Student: The target is a Veg family protein from Pumilibacteraceae: MRKCAKSIDEVKDYVRNLVGSPLKISVNKGRKKIIRYSGSVLAVYPQVFTLKIADNKNLELLSCSYSDIICGDIKLSEATAR

The starting antibody Fv, with heavy (HC) and light (LC) chains each numbered sequentially, is: VH: EVQLQQSGPVLVKPGASVKISCKASGYKITSYQLHWVRQSNGKSLEWIGRIGPSNGRTSYKHNFKDKASLTVDKSSSTAYMELHSLTSEDSAVYYCARGNDEYWGQGTTLTVSS VL: QAVVTQESALTTSPGETVTLTCRSSTGAVSLLFAVNWVQEKPDHLFTGLIAGFEYRLPGVPARFSGSLIGDKAALTITGAQTEDEAIYFCALFDPTDQVFGGGTKLTVL

This is the structural model for those sequences.
Amino acid sequence: MRKCAKSIDEVKDYVRNLVGSPLKISVNKGRKKIIRYSGSVLAVYPQVFTLKIADNKNLELLSCSYSDIICGDIKLSEATAR
Amino acid sequence: EVQLQQSGPVLVKPGASVKISCKASGYKITSYQLHWVRQSNGKSLEWIGRIGPSNGRTSYKHNFKDKASLTVDKSSSTAYMELHSLTSEDSAVYYCARGNDEYWGQGTTLTVSS
Amino acid sequence: QAVVTQESALTTSPGETVTLTCRSSTGAVSLLFAVNWVQEKPDHLFTGLIAGFEYRLPGVPARFSGSLIGDKAALTITGAQTEDEAIYFCALFDPTDQVFGGGTKLTVL
Repeated sequence: MRKCAKSIDEVKDYVRNLVGSPLKISVNKGRKKIIRYSGSVLAVYPQVFTLKIADNKNLELLSCSYSDIICGDIKLSEATAR
Repeated sequence: EVQLQQSGPVLVKPGASVKISCKASGYKITSYQLHWVRQSNGKSLEWIGRIGPSNGRTSYKHNFKDKASLTVDKSSSTAYMELHSLTSEDSAVYYCARGNDEYWGQGTTLTVSS
Repeated sequence: QAVVTQESALTTSPGETVTLTCRSSTGAVSLLFAVNWVQEKPDHLFTGLIAGFEYRLPGVPARFSGSLIGDKAALTITGAQTEDEAIYFCALFDPTDQVFGGGTKLTVL
């Protein structure tokens, strides 16, 4: 459990504000397997949001639940503006 | 319940600048991005740009990046679009819209006439 | 530089099913876009119907549904009503740009 508990509504607000921003995306595949992508939030829906992936030829779109953010399985951070 | 109330119609001469307001009510303005869109007579809708009210971050369509400036006043829950160096080709109805085009303002008619 | 194309006009009757389409000049409409559908009624009254291909917005009647059909986005009205007479726009969104179609005038006779 993450030490900073966030509600689904707080996560939705967070993700909605990231639409169109260049992001570093970390996906926890389990047992210390972390895969990192570059991309952006494409769209935000009631149950899921989508990430458009810019740097992987085999994965262009990733559908995520808001719980993935809450539990830390997906981490988003704004990329440096350079 | 959610409303976007825009400022009234504007008539200006070429070369002027104008500022159009969009007051949000019925939700927390920092929870959604706002988009600005215009509709000219005889043309489809054109996306101008967006602003994230919590962080002030903007993005503009290429042909509007020198025409429009987007801002937000969080304390009044009001977004603004300033339009610069107006010509008759900028005459249109301008709209603010929330998020995924869910809720729209009533539109602000801009007429640029000599 | 994309051009989004919609039927200019369609006519239907109350109770009929009608499908409006939305295509892009730059290629197939795919899940790499978000597609929104918006209704315009008289006096410039714009209302969102569908977000992201298929998500019906709050308060939108269940007869409206959105989908991806082949290489086009589609809005289907199942059991059209006279109040559905309006102009319908689709918008293709990628994270940096949004492009609207020219709108479809739907007449319900």

Tutor: Every structure and binding outcome here is computed, not measured.

Student: What comes of HC Arg57 to Asp, LC Leu32 to Phe and LC Gly52 to Glu?

Tutor: Predicted binding is far weaker than at the start, with no reliable placement of the antibody. HC Arg57, in CDR-H2, forms a salt bridge with target Glu78, which Asp would probably repel. The Leu32 contacts with target Glu60 and Leu61 and the space near target Tyr45 may suffer too.

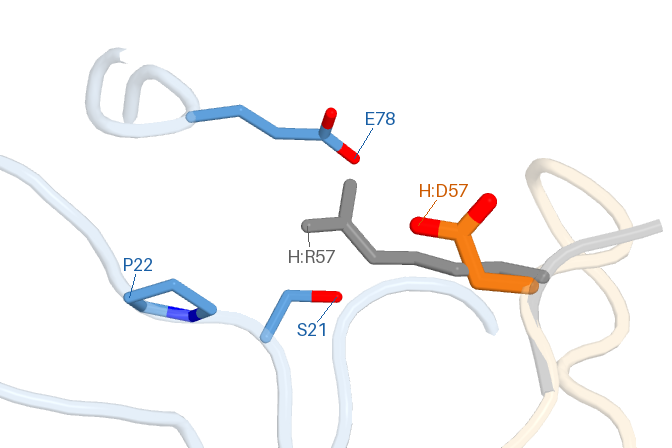
HC Arg57 to Asp, overlaid on the earlier complex near target Ser21, Pro22 and Glu78, with old side chains gray, new ones orange and target residues blue. Dashes in these pictures mark polar contacts in a single prediction; the text follows the consensus of the predictions, so the two can differ.

Student: And LC Leu31 to Lys with LC Leu32 to Asp?

Tutor: The calculation strongly disfavors them, and the binding arrangement becomes uncertain. Both CDR-L1 leucines lie by target Leu61, so making both charged may sacrifice too much hydrophobic contact in this background.

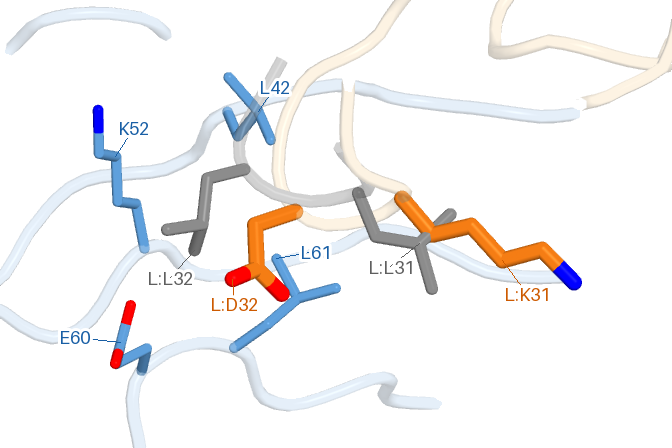
LC Leu31 to Lys and Leu32 to Asp, overlaid on the earlier complex near target Leu42, Lys52, Glu60 and Leu61.

Student: What about HC Gly99 to Glu, HC Glu102 to Asp and LC Thr96 to Asn?

Tutor: This variant comes out ahead in the prediction and becomes the best design so far. In CDR-H3, Gly99 makes no lasting contact, whereas Glu99 forms a salt bridge with target Arg16. That is the likeliest gain, since neither other position holds onto the target. It comes despite CDR-H1 losing bonds to target Asp13 and Asn17.

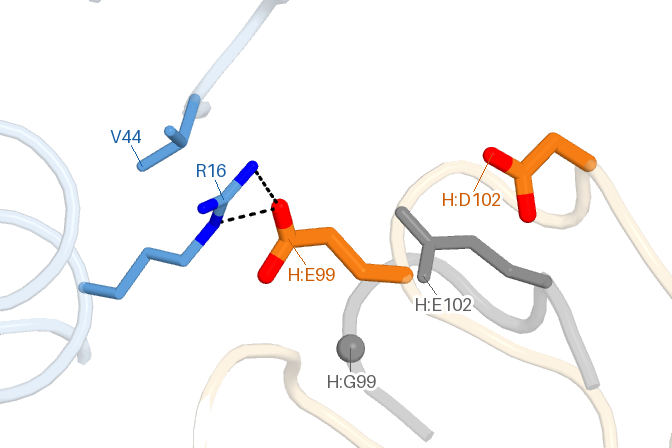
HC Gly99 to Glu and Glu102 to Asp, with target Arg16 and Val44.

Student: From there, HC Glu99 to Val, LC Phe33 to Ile and LC Ala34 to Tyr?

Tutor: Computed binding drops sharply, leaving no dependable complex. Val cannot keep the salt bridge to target Arg16. Both LC positions graze target Leu42, where Tyr may be too bulky.

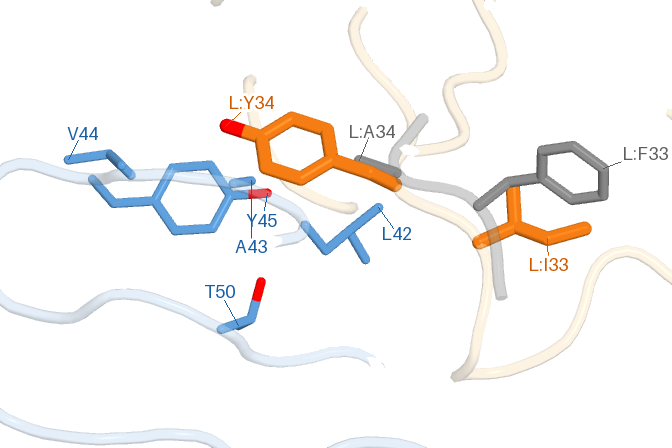
LC Phe33 to Ile and Ala34 to Tyr, overlaid on the earlier complex near target Leu42, Tyr45 and Thr50.

Student: How do LC Leu31 to Ile and LC Tyr55 to Leu fare?

Tutor: Predicted binding is essentially unchanged, so they are not kept. Ile31 rests on target Leu61 as Leu does. In CDR-L2, Leu55 keeps contact with target Tyr45 but loses Val48, suggesting the aromatic ring is dispensable.

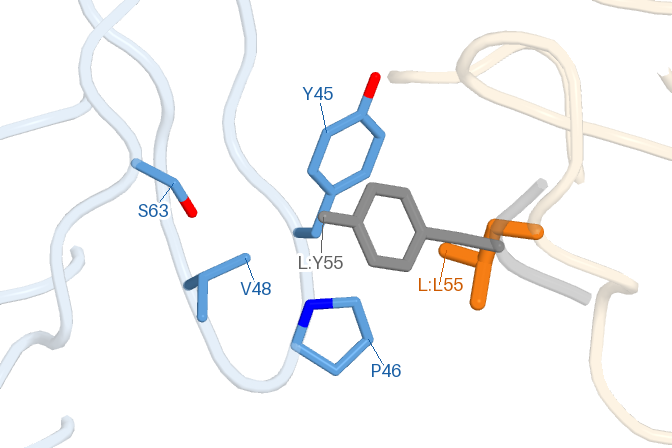
LC Tyr55 to Leu, with target Tyr45, Pro46 and Val48.

Student: Take HC Arg50 to Lys, HC Glu99 to Ser and LC Gly52 to Arg.

Tutor: They are far inferior by the score, with no settled docking. HC Arg50 only brushes target Val19 and Gly20, but Ser99 gives up the charge that suits target Arg16. The LC Gly52 backbone hydrogen-bonds to target Tyr45, so Arg may not fit there.

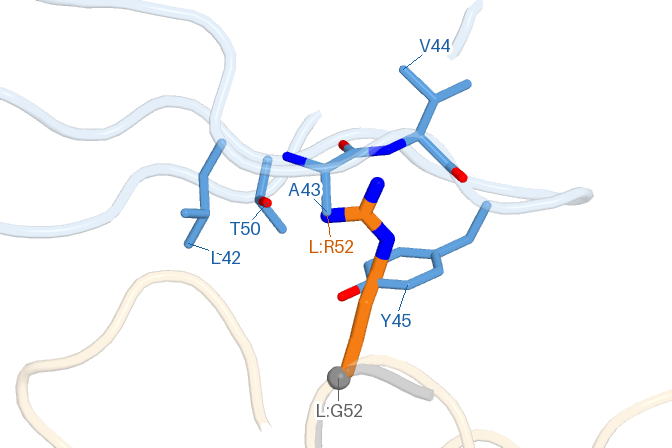
LC Gly52 to Arg, overlaid on the earlier complex near target Ala43, Val44 and Tyr45.

Student: What happens with HC Gln33 to Tyr and LC Phe93 to Tyr?

Tutor: Predicted binding is weaker. HC Tyr33 still lies against target Val19 but lacks Gln's hydrogen bond to the target Arg16 backbone, a plausible cost. LC position 93 stays in only light contact with target Leu42.

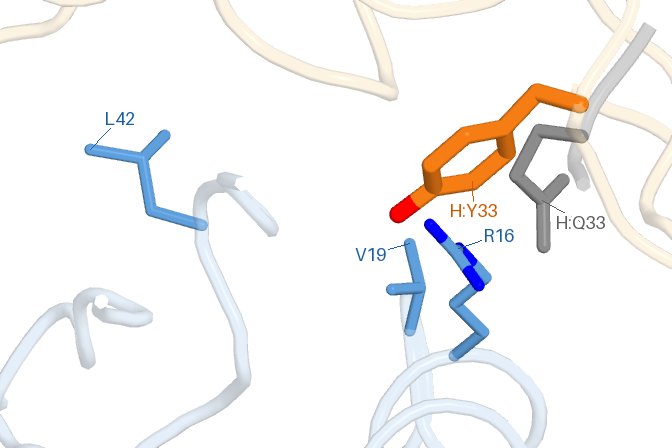
HC Gln33 to Tyr, with target Arg16, Val19 and Leu42.

Student: And LC Leu32 to Asp with LC Phe93 to Val?

Tutor: The calculation favors this pair, making it the best design so far. Position 32 trades contact with target Glu60 for a hydrogen bond from its backbone to target Lys52. Val93 just skims target Leu42, like Phe, but LC Ala34 now meets Leu42 and LC Pro95 meets target Ser40 and Lys52. Perhaps smaller side chains let the loops settle closer. Asp32 fared poorly earlier, so context matters.

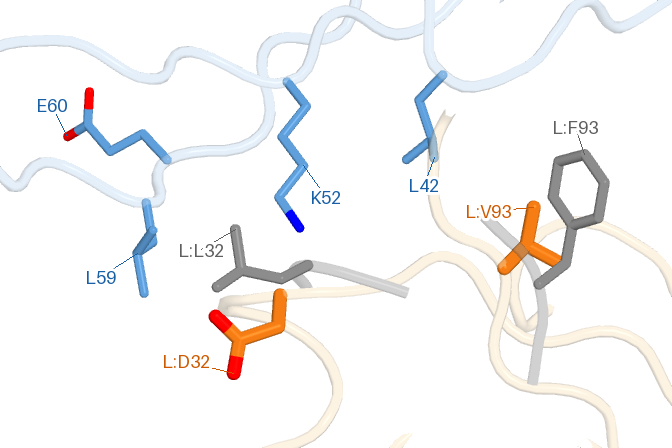
LC Leu32 to Asp and Phe93 to Val, with target Leu42, Lys52 and Glu60.

Student: Then LC Asp32 to Trp and LC Gly52 to Tyr?

Tutor: That variant falls far behind in the prediction, and its placement is unresolved. Large rings may disturb both the backbone bond to target Lys52 and the close approach to target Tyr45.

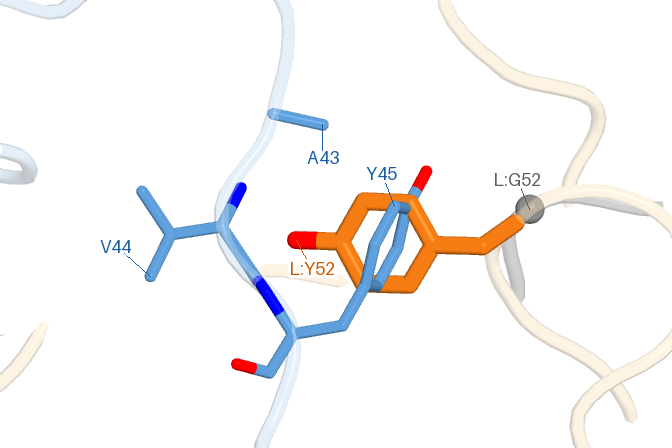
LC Gly52 to Tyr, overlaid on the earlier complex near target Ala43, Val44 and Tyr45.

Student: What of LC Gly52 to Asp, LC Asp94 to Glu and LC Asn96 to Leu?

Tutor: Computed binding goes down steeply, and no trustworthy complex emerges. In CDR-L3, Asp94 forms a salt bridge with target Lys52, and Asn96 now hydrogen-bonds to the target Gly20 backbone. Glu keeps the charge but changes the reach, Leu's side chain cannot hydrogen-bond, and LC Gly52 is replaced again, so the cause is ambiguous.

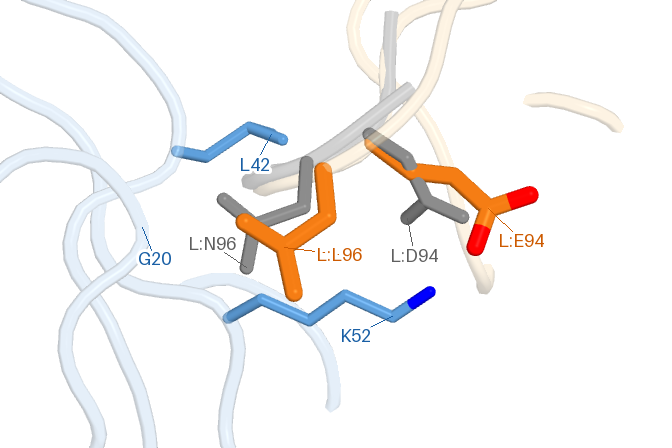
LC Asp94 to Glu and Asn96 to Leu, with target Gly20, Leu42 and Lys52.

Student: How about HC Asn55 to Gln and LC Asn96 to Lys?

Tutor: Predicted binding is much weaker. HC Asn55 hydrogen-bonds to the side chain and backbone of target Asn17, which Gln hardly reaches. LC Lys96 loses target Gly20, and the LC Asp94 salt bridge disappears too. These sites seem to suit short amides.

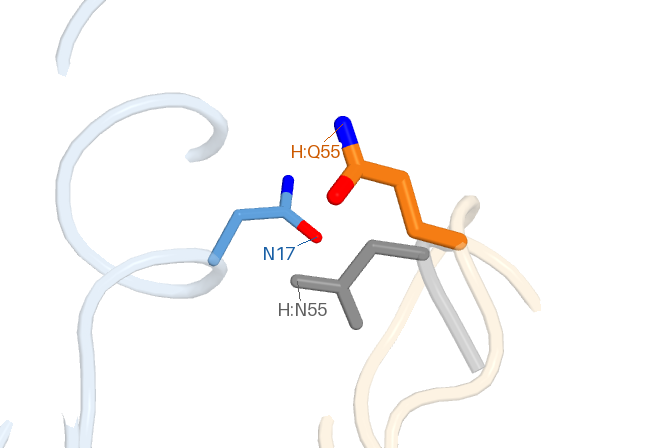
HC Asn55 to Gln, with target Asn17.

Student: And LC Leu31 to Lys with LC Tyr55 to Gly?

Tutor: This variant is superior by the score and is now the best design so far. Lys31, like Leu, only grazes target Leu61. Gly55 gives up target Tyr45 and Val48, but LC Phe53 takes over both and adds a backbone hydrogen bond to Tyr45. Removing the ring may let CDR-L2 rearrange, though neither replacement is tested alone.

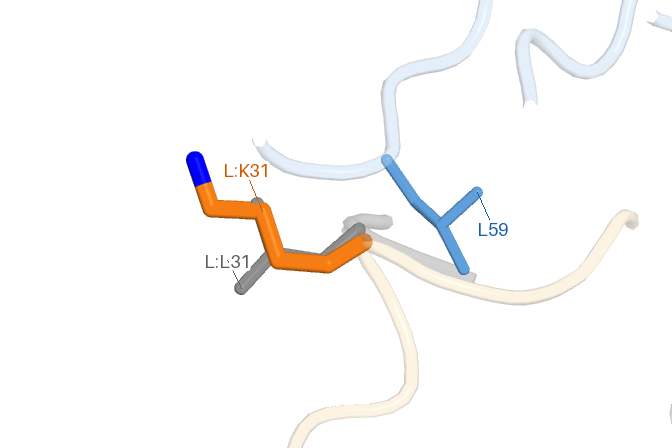
LC Leu31 to Lys, with target Leu59.

Student: What follows from LC Gly52 to Leu and LC Pro95 to Tyr?

Tutor: The calculation heavily disfavors them and finds no convincing arrangement. LC Pro95 nestles against target Ser40, Leu42 and Lys52, where Tyr may be too large. Leu could also crowd target Tyr45.

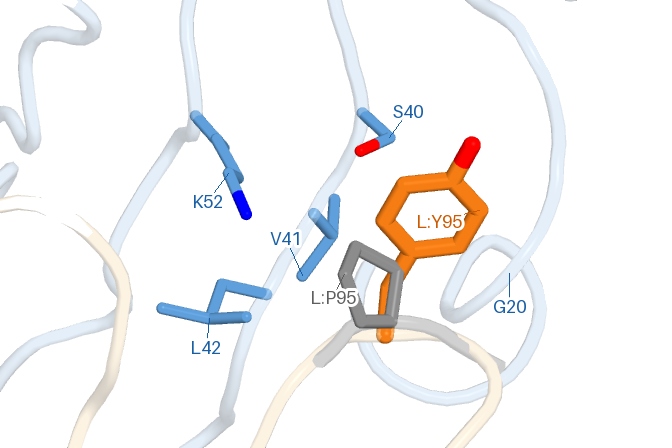
LC Pro95 to Tyr, overlaid on the earlier complex near target Ser40, Leu42 and Lys52.

Student: Consider HC Arg50 to Thr, HC Asn55 to Ser and LC Asp94 to Trp.

Tutor: Computed binding goes down a long way. Thr50 and Ser55 lose hydrogen bonds to the backbones of target Val19 and Asn17, respectively, probably because they are too short. Trp94 exchanges the salt bridge with target Lys52 for a faint touch on Leu42.

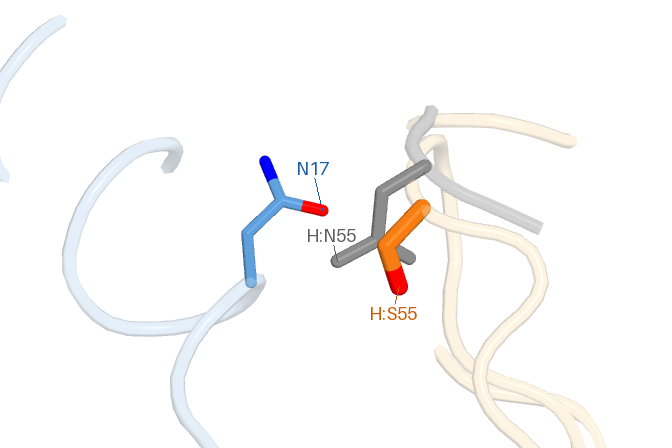
HC Asn55 to Ser, with target Asn17.

Student: And HC Gly52 to Ile with LC Pro95 to Val?

Tutor: Predicted binding is stronger, giving a new best design so far. HC Gly52 has no stable contact, while Ile lies against target Asn17. LC Val95 keeps target Ser40 and Lys52 and swaps Leu42 for Gly20. Modest branched side chains seem to fill these spaces, although HC Gln33 and LC Phe53 lose hydrogen bonds to the target.

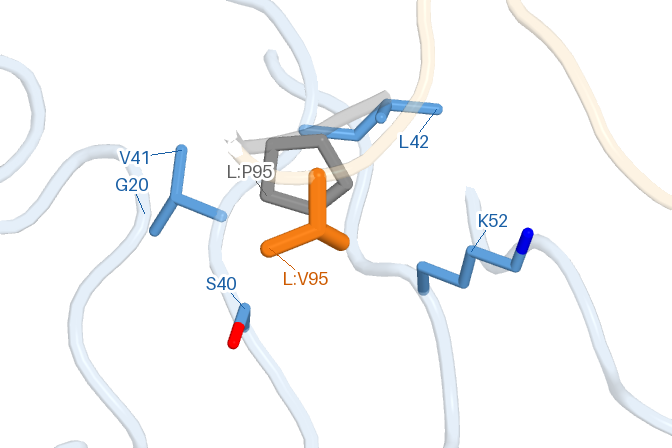
LC Pro95 to Val, with target Gly20, Ser40, Leu42 and Lys52.

Student: What about HC Tyr32 to Gln, HC Ile52 to Trp and LC Ala34 to Leu?

Tutor: They come out far behind in the prediction. HC position 32 stays marginal. HC Trp52 leaves target Asn17 for Val19 and the Arg16 backbone, and LC Leu34 adds target Tyr45 and Thr50. Yet HC Arg50 and Asn55 lose their bonds to the target backbone, and HC Arg57 loses target Glu78. The added bulk probably displaces this polar network.

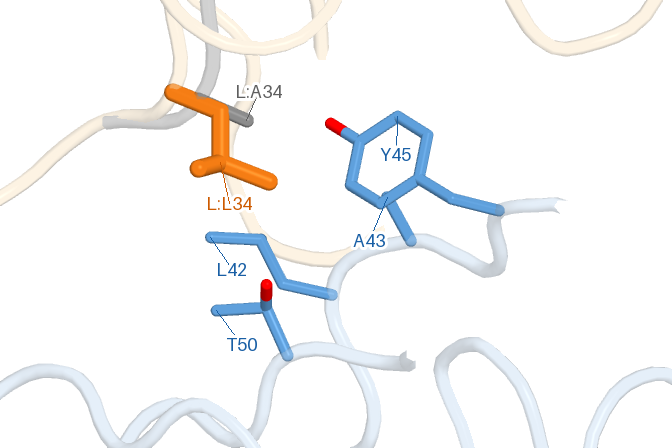
LC Ala34 to Leu, with target Leu42, Tyr45 and Thr50.

Student: Which design is best overall, and what does this target want?

Tutor: It carries HC Ile52, Glu99 and Asp102, and LC Lys31, Asp32, Gly55, Val93, Val95 and Asn96. Its predicted binding is far stronger than at the start, with a confidently modelled interface: VH: EVQLQQSGPVLVKPGASVKISCKASGYKITSYQLHWVRQSNGKSLEWIGRIIPSNGRTSYKHNFKDKASLTVDKSSSTAYMELHSLTSEDSAVYYCARENDDYWGQGTTLTVSS VL: QAVVTQESALTTSPGETVTLTCRSSTGAVSKDFAVNWVQEKPDHLFTGLIAGFEGRLPGVPARFSGSLIGDKAALTITGAQTEDEAIYFCALVDVNDQVFGGGTKLTVL

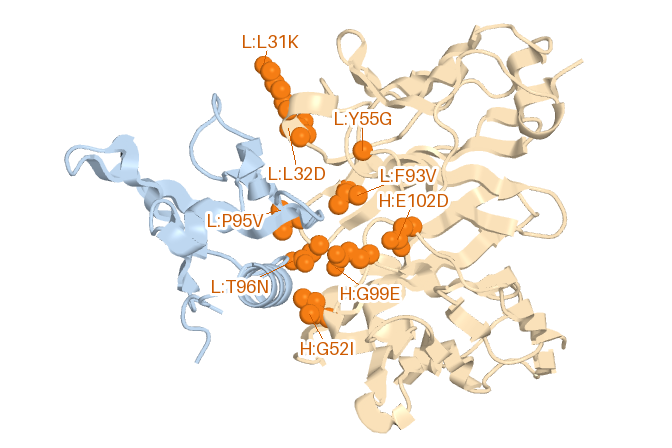
The final complex, with the target pale blue, the antibody pale orange and side chains differing from the start as orange spheres.

Tutor: The predictions favor complementary charges: HC Glu99 for target Arg16, HC Arg57 for target Glu78 and LC Asp94 for target Lys52. They favor polar side chains that reach the target backbone: HC Asn55 at Asn17, HC Arg50 at Val19 and LC Asn96 at Gly20. Compact nonpolar residues suit the spaces between: HC Ile52 by target Asn17, LC Ala34 by target Leu42 and LC Val95 by target Ser40.

They argue against breaking those polar pairings, putting large rings at HC 52 or LC 32, 34 and 95, and replacing LC Gly52 beside target Tyr45. Since every variant combines replacements, each single-position preference remains an inference.